The target was a ribosomal L7Ae/L30e/S12e/Gadd45 family protein from a Lachnospiraceae bacterium, possibly a single domain of it: MNNRFYSLLGICQKSGNLVSGETGVLDSLRHQKAHLVLVSRDASDRTKRLFQNKCNFSQARLILYGEKDAMGKAIGHTPRSSVAVTDKGLADALYKIANEQENGRADR

The starting binder was this nanobody: QVQLVESGGGLVQPRGSLRLSCAASGFTLGIILMSWYRQAPGKEREMVSTILRNNGGTNYSDSVKGRFTISRDNAKNTVYLHMNSLKPEDTAVYYCNAFTYRGDPWGQGTQVTVSS

The predicted pose of the binder on its target:
């Protein structure tokens, strides 16, 4: 069973609805384009605190999800600790999928 | 659960136009977005355009921007790809795809050939 979260994240990238990397994500937050910020669970504490703080002052949701290597692979790049999704519908769908995965993690 | 049927492919001359259709049936309320992909001989399948079900937002690959337009008719559950200013490099099998919460079905594909 493929990971639907990473599959949809790849579609966000290919459709031009995703930015990656610290500078790109911060810019998307500053311009109020970001609707969801993803930070990998293996990101540094500095990176996690940075985006927790920035998202507290924006309308974008923040989730911790996955690892740098998997996130980079999903979007066709080198490892990425942070990305932002810039379309609300896609952001909402990703958030719903992530929540469903957490609720259904009875067997890994 | 969702079935997709493409139509409208064919042979056209360079700088010509063509309209592809993708009719969706089955459980279409679960669709998050619909896409057109294409695959040329010897190349990997690539995304061409997307349209979101919720707000109709569209996006295009750089190679087709300004020449192709994706649109939808919600009453018919149909998505269109209007292709203008066609080039030989647009020659490919074009596939419709629906991304849903449960799966991402593909259509059978329709061949577009732009003569050189």
């Amino acid at each position: 069973m493929n990971n639907r979260f990473y599959s949809l994240l790849g579609i966000c990238q290919k459709s031009g609805n995703l930015v990656s990397g610290e500078t790109g994500v911060l810019d998307s937050l500053r311009h109020q384009k970001a609707h969801l910020v993803l930070v990998s669970r293996d990101a540094s504490d500095r990176t996690k605190r940075l985006f927790q703080n920035k998202c507290n002052f924006s309308q974008a949701r923040l989730i911790l999800y996955g690892e740098k290597d998997a996130m980079g692979k999903a979007i066709g790049h080198t490892p990425r600790s942070s990305v932002a999704v810039t379309d609300k519908g896609l952001a909402d769908a990703l958030y719903k999928i992530a929540n469903e995965q957490e609720n259904g993690r009875a067997d890994r | 659960q969702v079935q997709l049927v493409e139509s409208g492919g064919g042979l056209v001359q360079p700088r010509g136009s063509l309209r592809l259709s993708c009719a969706a049936s089955g459980f279409t309320l679960g669709i998050i977005l619909m896409s057109w992909y294409r695959q040329a001989p010897g190349k990997e399948r690539e995304m061409v355009s997307t349209i979101l079900r919720n707000n109709g937002g569209t996006n295009y690959s750089d190679s087709v921007k300004g020449r192709f337009t994706i649109s939808r008719d919600n009453a018919k559950n149909t998505v269109y790809l209007h292709m203008n200013s066609l080039k030989p490099e647009d020659t490919a099998v074009y596939y419709c795809n629906a991304f849903t919460y449960r799966g991402d079905p593909w259509g059978q594909g329709t061949q577009v050939t732009v003569s050189s």

The site on the target spanned a helical stretch carrying Arg4, Ser7, Leu8, Ile11, Lys14 and Ser15, another carrying Gly89, Leu90, Ala93, Lys96, Ile97 and Glu100, and the loop residues Asn17 and Asp87. Numbering runs sequentially along each chain rather than following an antibody scheme. Every structure and binding effect described here was computed, and none was measured.

The nanobody began with Ile32 and Leu33 of CDR1 against the target's Ala93 and Ile11, Leu52 and Asn59 of CDR2 against Leu90 and Ser15, and framework Met47 over Ile11, Lys14 and Ser15. From CDR3, Phe99 lay across Arg4, Ser7, Leu8 and Ile11, and Tyr101 rested on Lys96, while Thr100 made a backbone hydrogen bond and Asp104 a salt bridge to Arg4. Each mutant was built on the current lead, initially this design, and compared with it.

The first mutant had threonine in place of Gly30, alanine in place of Leu33 and serine in place of Gly103, and predicted binding was far weaker. Gly30 had made no lasting contact, Leu33 had leaned on the target's Ile11, and Gly103 had grazed Arg4. The mutant could not be placed reliably on the target. Glycine allows backbone shapes that other residues resist, so the loops may have been strained, but no single edit could be blamed.

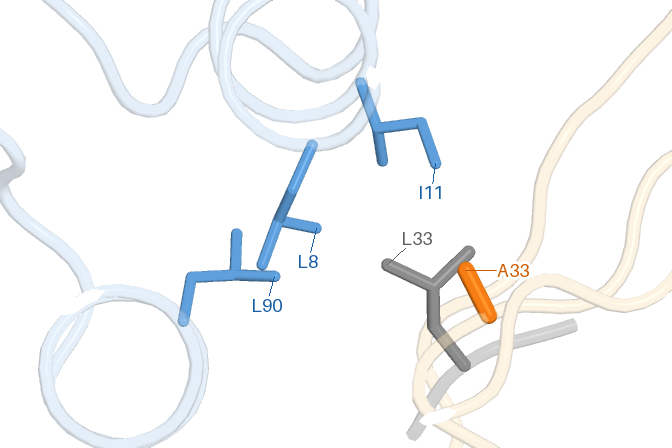
Alanine in place of Leu33, with the old side chain gray, the new one orange, and the target's Leu8, Ile11 and Leu90 blue. Only one of the repeated predictions is pictured each time, with dashes for its possible hydrogen bonds; the description keeps to bonds found in a majority of the models.

Histidine in place of Gly57, in CDR2, left predicted binding about the same. The glycine had had no regular partner, whereas the histidine hydrogen-bonded to the target's Asp87. Meanwhile the binder's Met47 lost touch with Ile11, which may have offset the new bond. The starting design remained the current lead.

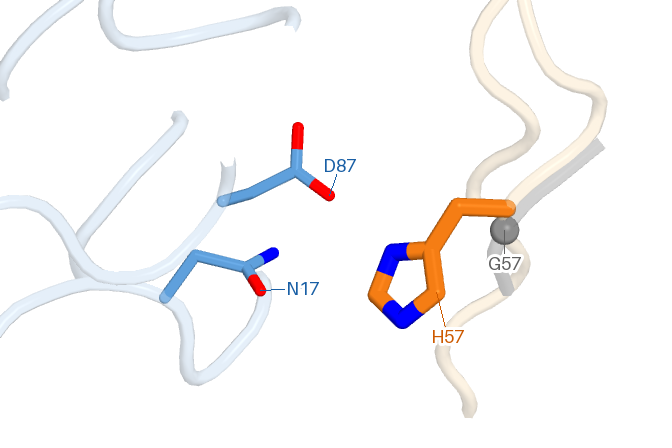
Histidine in place of Gly57, shown with the target's Asn17 and Asp87.

Serine in place of Thr50, also in CDR2, was predicted to weaken binding and was not kept. Threonine had only brushed the target's Ser15, serine made no consistent contact, and Met47 again left Ile11. The missing methyl group may have supported neighbouring binder side chains more than it served the target directly.

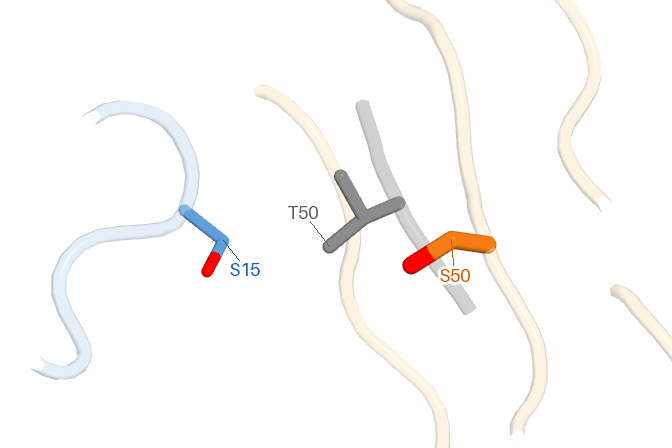
Serine in place of Thr50, shown with the target's Ser15.

With glutamine in place of Phe99 came a large predicted loss. The ring had covered the target's Arg4, Ser7, Leu8 and Ile11, and without it no dependable binding arrangement emerged. A flexible, polar amide was probably a poor substitute for a flat, nonpolar ring over leucine and isoleucine. Phe99 stayed.

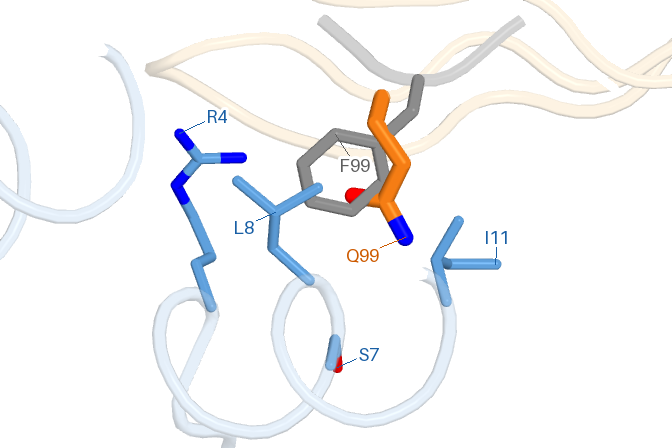
Glutamine in place of Phe99, shown with the target's Arg4, Ser7, Leu8 and Ile11.

Phenylalanine in place of Asn59 made the modelled interaction stronger. Asparagine had reached only the target's Ser15, while the ring kept that contact and extended to Asn17, Asp87 and Leu90. It likely helped by covering more surface, including a hydrophobic leucine. This mutant became the current lead.

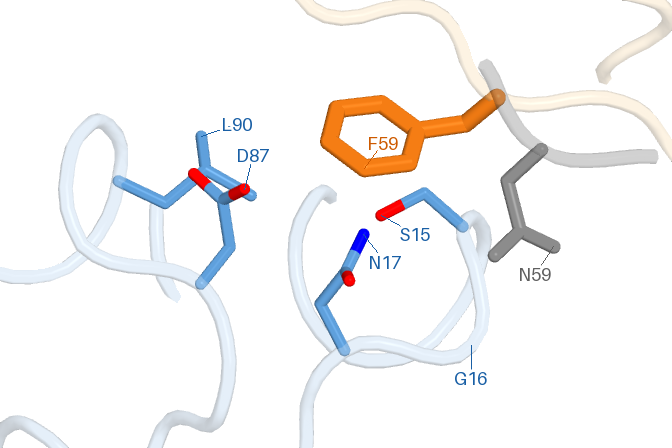
Phenylalanine in place of Asn59, shown with the target's Ser15, Asn17, Asp87 and Leu90.

The next mutant combined asparagine in place of Leu52, leucine in place of Tyr101 and serine in place of Gly103, and was predicted to diminish binding sharply. In the current lead, Leu52 had sat against the target's Gly89 and Leu90, Tyr101 against Lys96 and Ile97, and Gly103 had made a backbone hydrogen bond to Arg4. The mutant's position was too uncertain to assign new contacts. A polar amide beside Leu90 was one plausible cause, though Ser103 had now featured in both large combined losses. The edits were dropped.

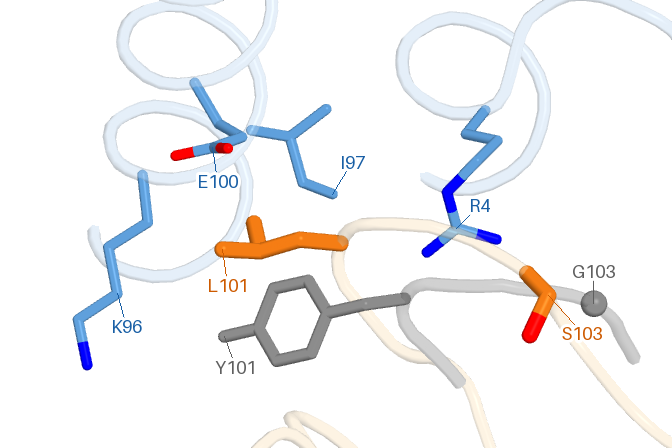
Leucine in place of Tyr101 and serine in place of Gly103, shown with the target's Arg4, Lys96, Ile97 and Glu100.

Valine in place of Leu52 gave a predicted gain. It met the target's Gly89 and Leu90 just as leucine had, and the differences lay around it. The binder's Ile32 gained contact with Leu8 and Ala93, and Asn55 formed a backbone-to-backbone hydrogen bond with Gly89, although Phe59 left Leu90. A shorter side chain that was still hydrophobic may have let the loops settle closer. Val52 joined Phe59 in the current lead.

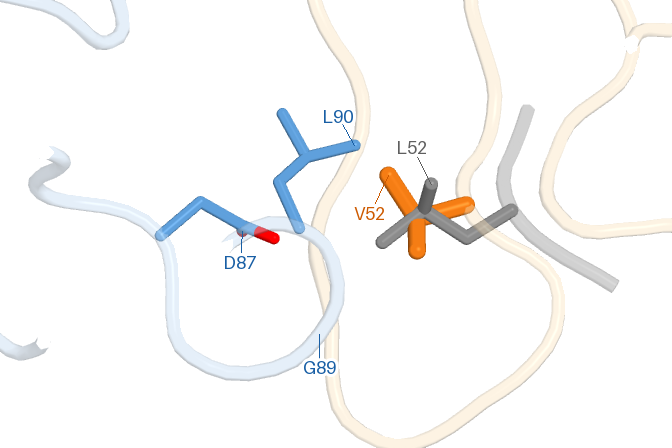
Valine in place of Leu52, shown with the target's Asp87, Gly89 and Leu90.

Predicted binding hardly moved with serine in place of Gly57 and histidine in place of Tyr101. Serine hydrogen-bonded to the target's Asp87, as the glycine backbone had by then been doing. Histidine merely skimmed Arg4, Ile97 and Glu100, where tyrosine had lain against Lys96 and Ile97. The binder's Asn54 and Asn55 moved against Gly89, with Asn54 bonding to its backbone, but Asn55's backbone bond and Ile32's contacts with Leu8 and Ala93 disappeared. These exchanges seemed to cancel, and neither edit was retained.

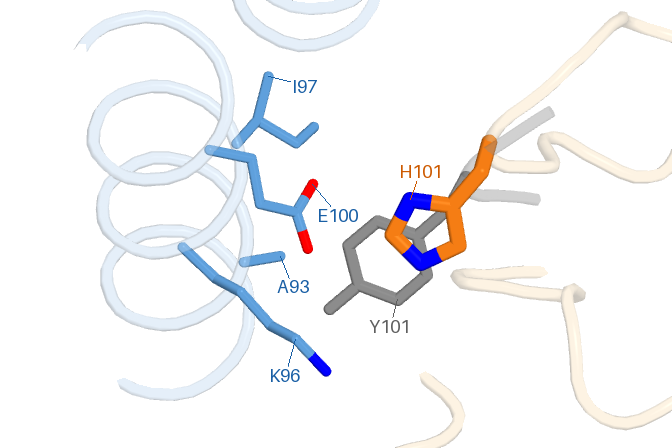
Histidine in place of Tyr101, shown with the target's Ala93, Lys96, Ile97 and Glu100.

Leucine in place of Tyr101, on its own, made predicted binding weaker. It kept the target's Ile97 but gave up Lys96. Elsewhere, the binder's Ile32 left Leu8, and the backbone bonds from Asn55 to Gly89 and from Gly57 to Asp87 were lost. In this binding position, leucine was apparently too short to cover what the ring had covered. The current lead kept its tyrosine.

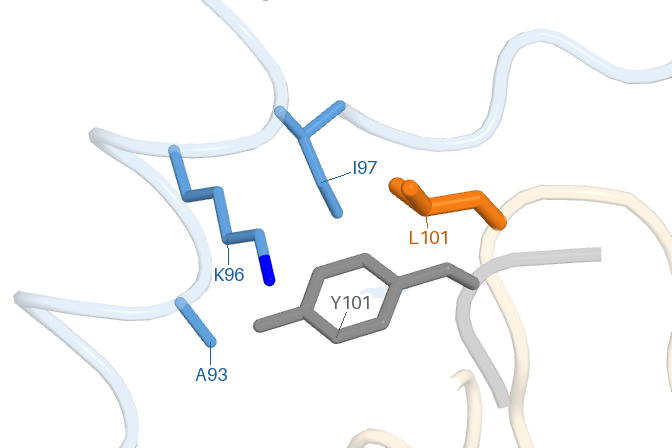
Leucine in place of Tyr101, shown with the target's Ala93, Lys96 and Ile97.

Serine in place of Asn54, together with histidine in place of Gly57, was predicted to boost binding. Position 54 stayed in only glancing contact with the target's Gly89. His57 hydrogen-bonded to Asp87, replacing the glycine's backbone bond, and the binder's Asn55 traded its backbone bond with Gly89 for a hydrogen bond to Asp87. A carboxylate can accept several donors, so gathering them there may have helped. Since His57 alone had been neutral in the starting design, the credit belonged to the pair in this setting, and both edits entered the current lead.

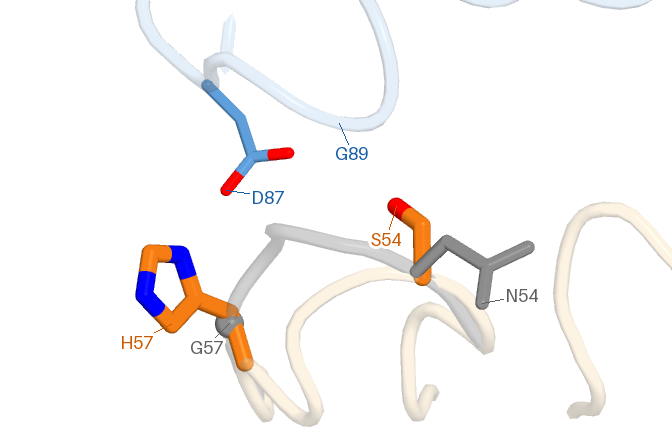
Histidine in place of Gly57 and serine in place of Asn54, shown with the target's Asp87 and Gly89.

For proline in place of Asn55 with tyrosine in place of Phe99, the modelled interaction became much weaker. Asn55 had bonded to the target's Asp87 and Phe99 had covered the patch around Leu8 and Ile11, but the mutant yielded no trustworthy complex. Proline cannot donate a hydrogen bond and restricts the backbone, while tyrosine may have pushed a hydroxyl into nonpolar surroundings. Either could have been responsible, and neither was kept.

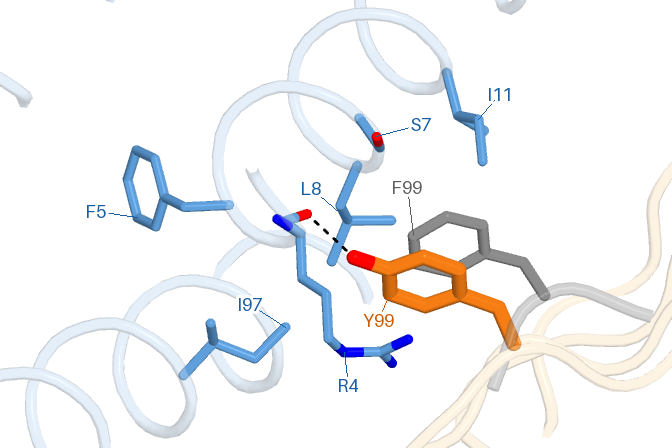
Tyrosine in place of Phe99, shown with the target's Arg4, Ser7, Leu8 and Ile11.

Glycine in place of Phe99 and serine in place of Tyr101 produced a steep predicted loss. Phe99 had spanned the target's surface from Arg4 to Ile11, and Tyr101 had by now been touching Ala93, Lys96 and Ile97. With both rings gone, the binder had no well-defined place on the target, presumably because such small residues left the hydrophobic surface uncovered. The current lead stood.

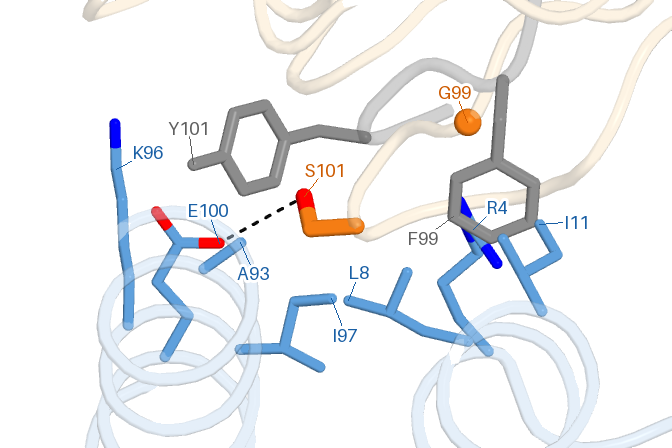
Serine in place of Tyr101 and glycine in place of Phe99, shown with the target's Leu8, Ile11, Ala93, Lys96 and Ile97.

Leucine in place of Tyr101 was then tried in the lead carrying Ser54 and His57, and was predicted to weaken binding. Of the target's Ala93, Lys96 and Ile97, it held only Ile97. The binder's Ile32 again lost Leu8, though Met47 picked up Ser15. Limited reach from this position once more seemed the likely explanation, and tyrosine stayed.

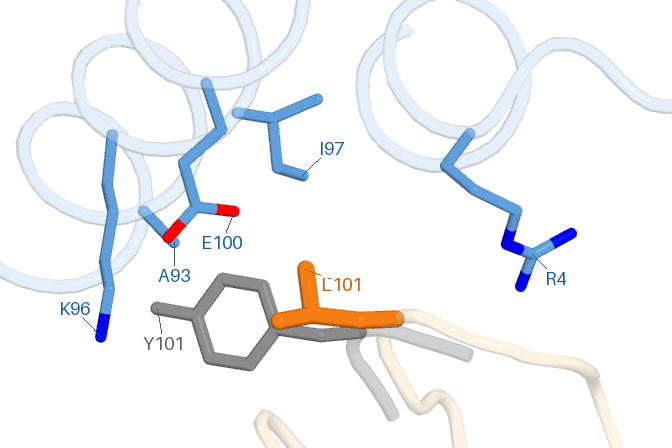
Leucine in place of Tyr101, shown with the target's Arg4, Ala93, Lys96 and Ile97.

Alanine in place of Leu33, this time alone, brought no appreciable change in predicted binding. The contact with the target's Ile11 vanished, while the binder's Met47 gained one with Ser15. Leu33 therefore looked dispensable here, perhaps because Phe99 also covered Ile11, which cast some suspicion on the glycine edits of the first mutant. The current lead was unchanged.

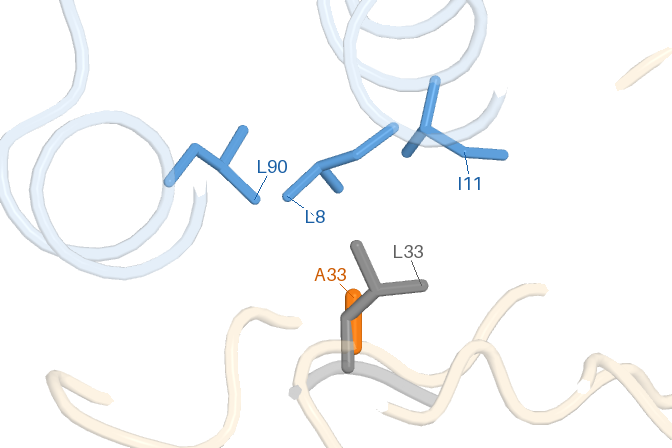
Alanine in place of Leu33, shown with the target's Leu8, Ile11 and Leu90.

Another mutant carried proline in place of Ile32, leucine in place of Phe59 and tyrosine in place of Phe99, and its predicted binding was much weaker. Ile32 had bridged the target's Leu8 and Ala93, Phe59 had covered Ser15 and Asn17, and Phe99 had held its usual patch. No credible arrangement remained to inspect. Tyrosine had again arrived alongside a proline, so its own cost stayed unknown. All these edits were discarded.

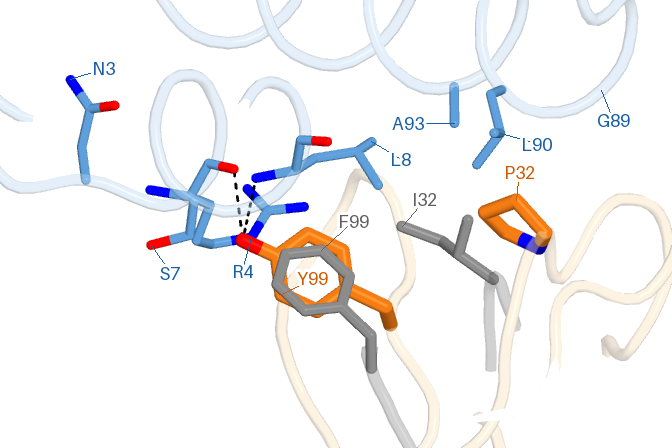
Tyrosine in place of Phe99 and proline in place of Ile32, shown with the target's Arg4, Leu8, Leu90 and Ala93.

Glycine in place of Ser54 plus threonine in place of Asp104 was predicted to diminish binding greatly. Position 54 lost its faint contact with the target's Gly89, and the salt bridge from position 104 to Arg4 became an ordinary hydrogen bond. Losing the negative charge opposite the arginine was the likelier cause, although glycine could also have loosened CDR2. The current lead kept Ser54 and Asp104.

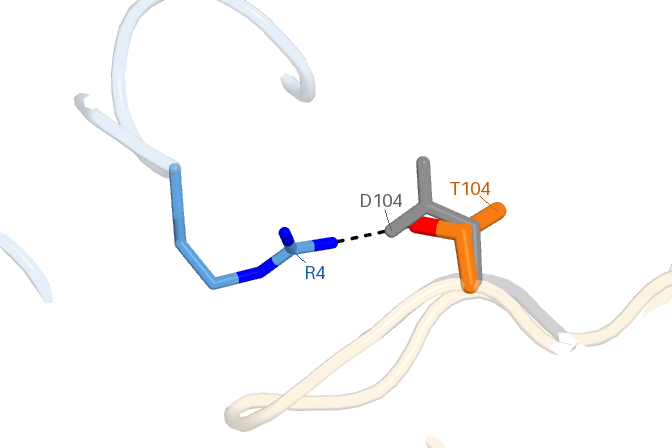
Threonine in place of Asp104, shown with the target's Arg4.

With glycine in place of Leu29, alanine in place of Leu33 and leucine in place of Tyr101, the modelled interaction got stronger. The binder shifted on the target. Position 29 had no lasting contact before or after, but Ala33 reached Ile11, and Leu101 matched tyrosine's contacts with Ala93, Lys96 and Ile97 while adding a backbone hydrogen bond to Arg4. In CDR2, Ser54 bonded to Asp87, and Asn55 settled against Asp87 and bonded to Asn17. In exchange, Val52 left Gly89, His57 released Asp87 and Phe59 left Asn17.

Separately, Leu101 had been a predicted loss and Ala33 neutral, while Gly29 was never tested alone. The smaller side chains may together have allowed a fit in which leucine could reach what it had previously missed. This mutant became the current lead.

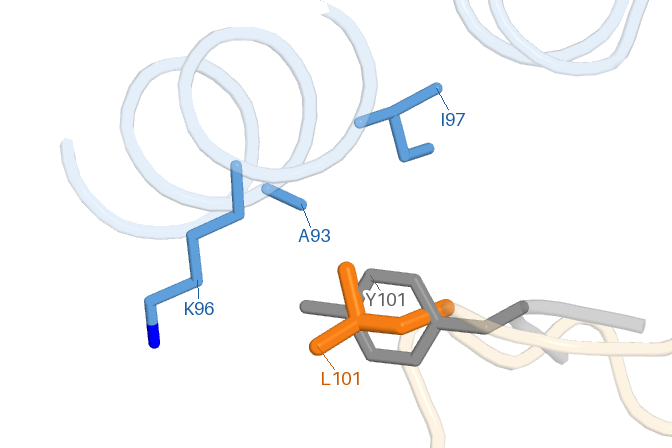
Leucine in place of Tyr101, shown with the target's Ala93, Lys96 and Ile97.

That design was the best overall, with a confidently modelled interface and predicted binding far stronger than at the start. It carried Gly29, Ala33, Val52, Ser54, His57, Phe59 and Leu101: QVQLVESGGGLVQPRGSLRLSCAASGFTGGIIAMSWYRQAPGKEREMVSTIVRSNGHTFYSDSVKGRFTISRDNAKNTVYLHMNSLKPEDTAVYYCNAFTLRGDPWGQGTQVTVSS

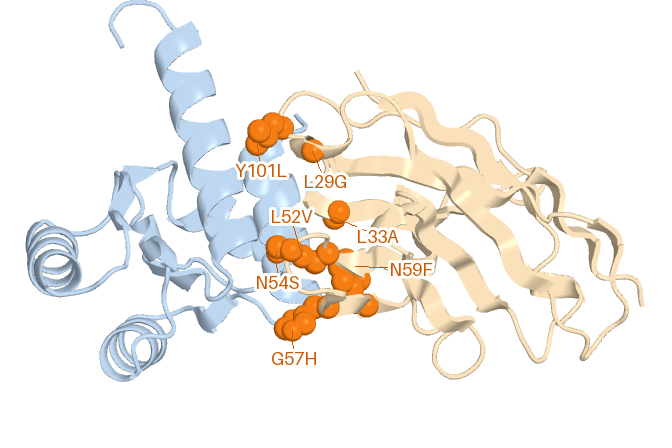
The whole final complex, with the target pale blue, the binder pale orange, and the side chains that differ from the start as orange spheres.

Against this target, the predictions favored hydrophobic cover for the helices and polar partners around them. The clearest anchor was the binder's Phe99, over the target's Arg4, Ser7, Leu8 and Ile11. Ile32 bridged Leu8 and Ala93, a compact valine at 52 suited Leu90, and an aromatic ring at 59 ended up over Ile11, Lys14 and Ser15. Position 101 favored a sizeable side chain reaching Ala93, Lys96 and Ile97, with leucine preferred only in company with Gly29 and Ala33.

On the polar side, the predictions favored the binder's Asp104 opposite the target's Arg4, backed by backbone bonds from positions 100 and 101. They also favored hydrogen-bonding side chains in CDR2, where Ser54 and Asn55 finally engaged Asp87, Asn55 and His57 engaged Asn17, and His57 bonded to the backbone of Ser15.

The predictions argued most directly against glutamine at 99 and serine at 50. On the evidence of combined edits only, they also discouraged other replacements for Phe99, proline at 32 or 55, asparagine at 52, serine at 103 and removal of the charge at 104.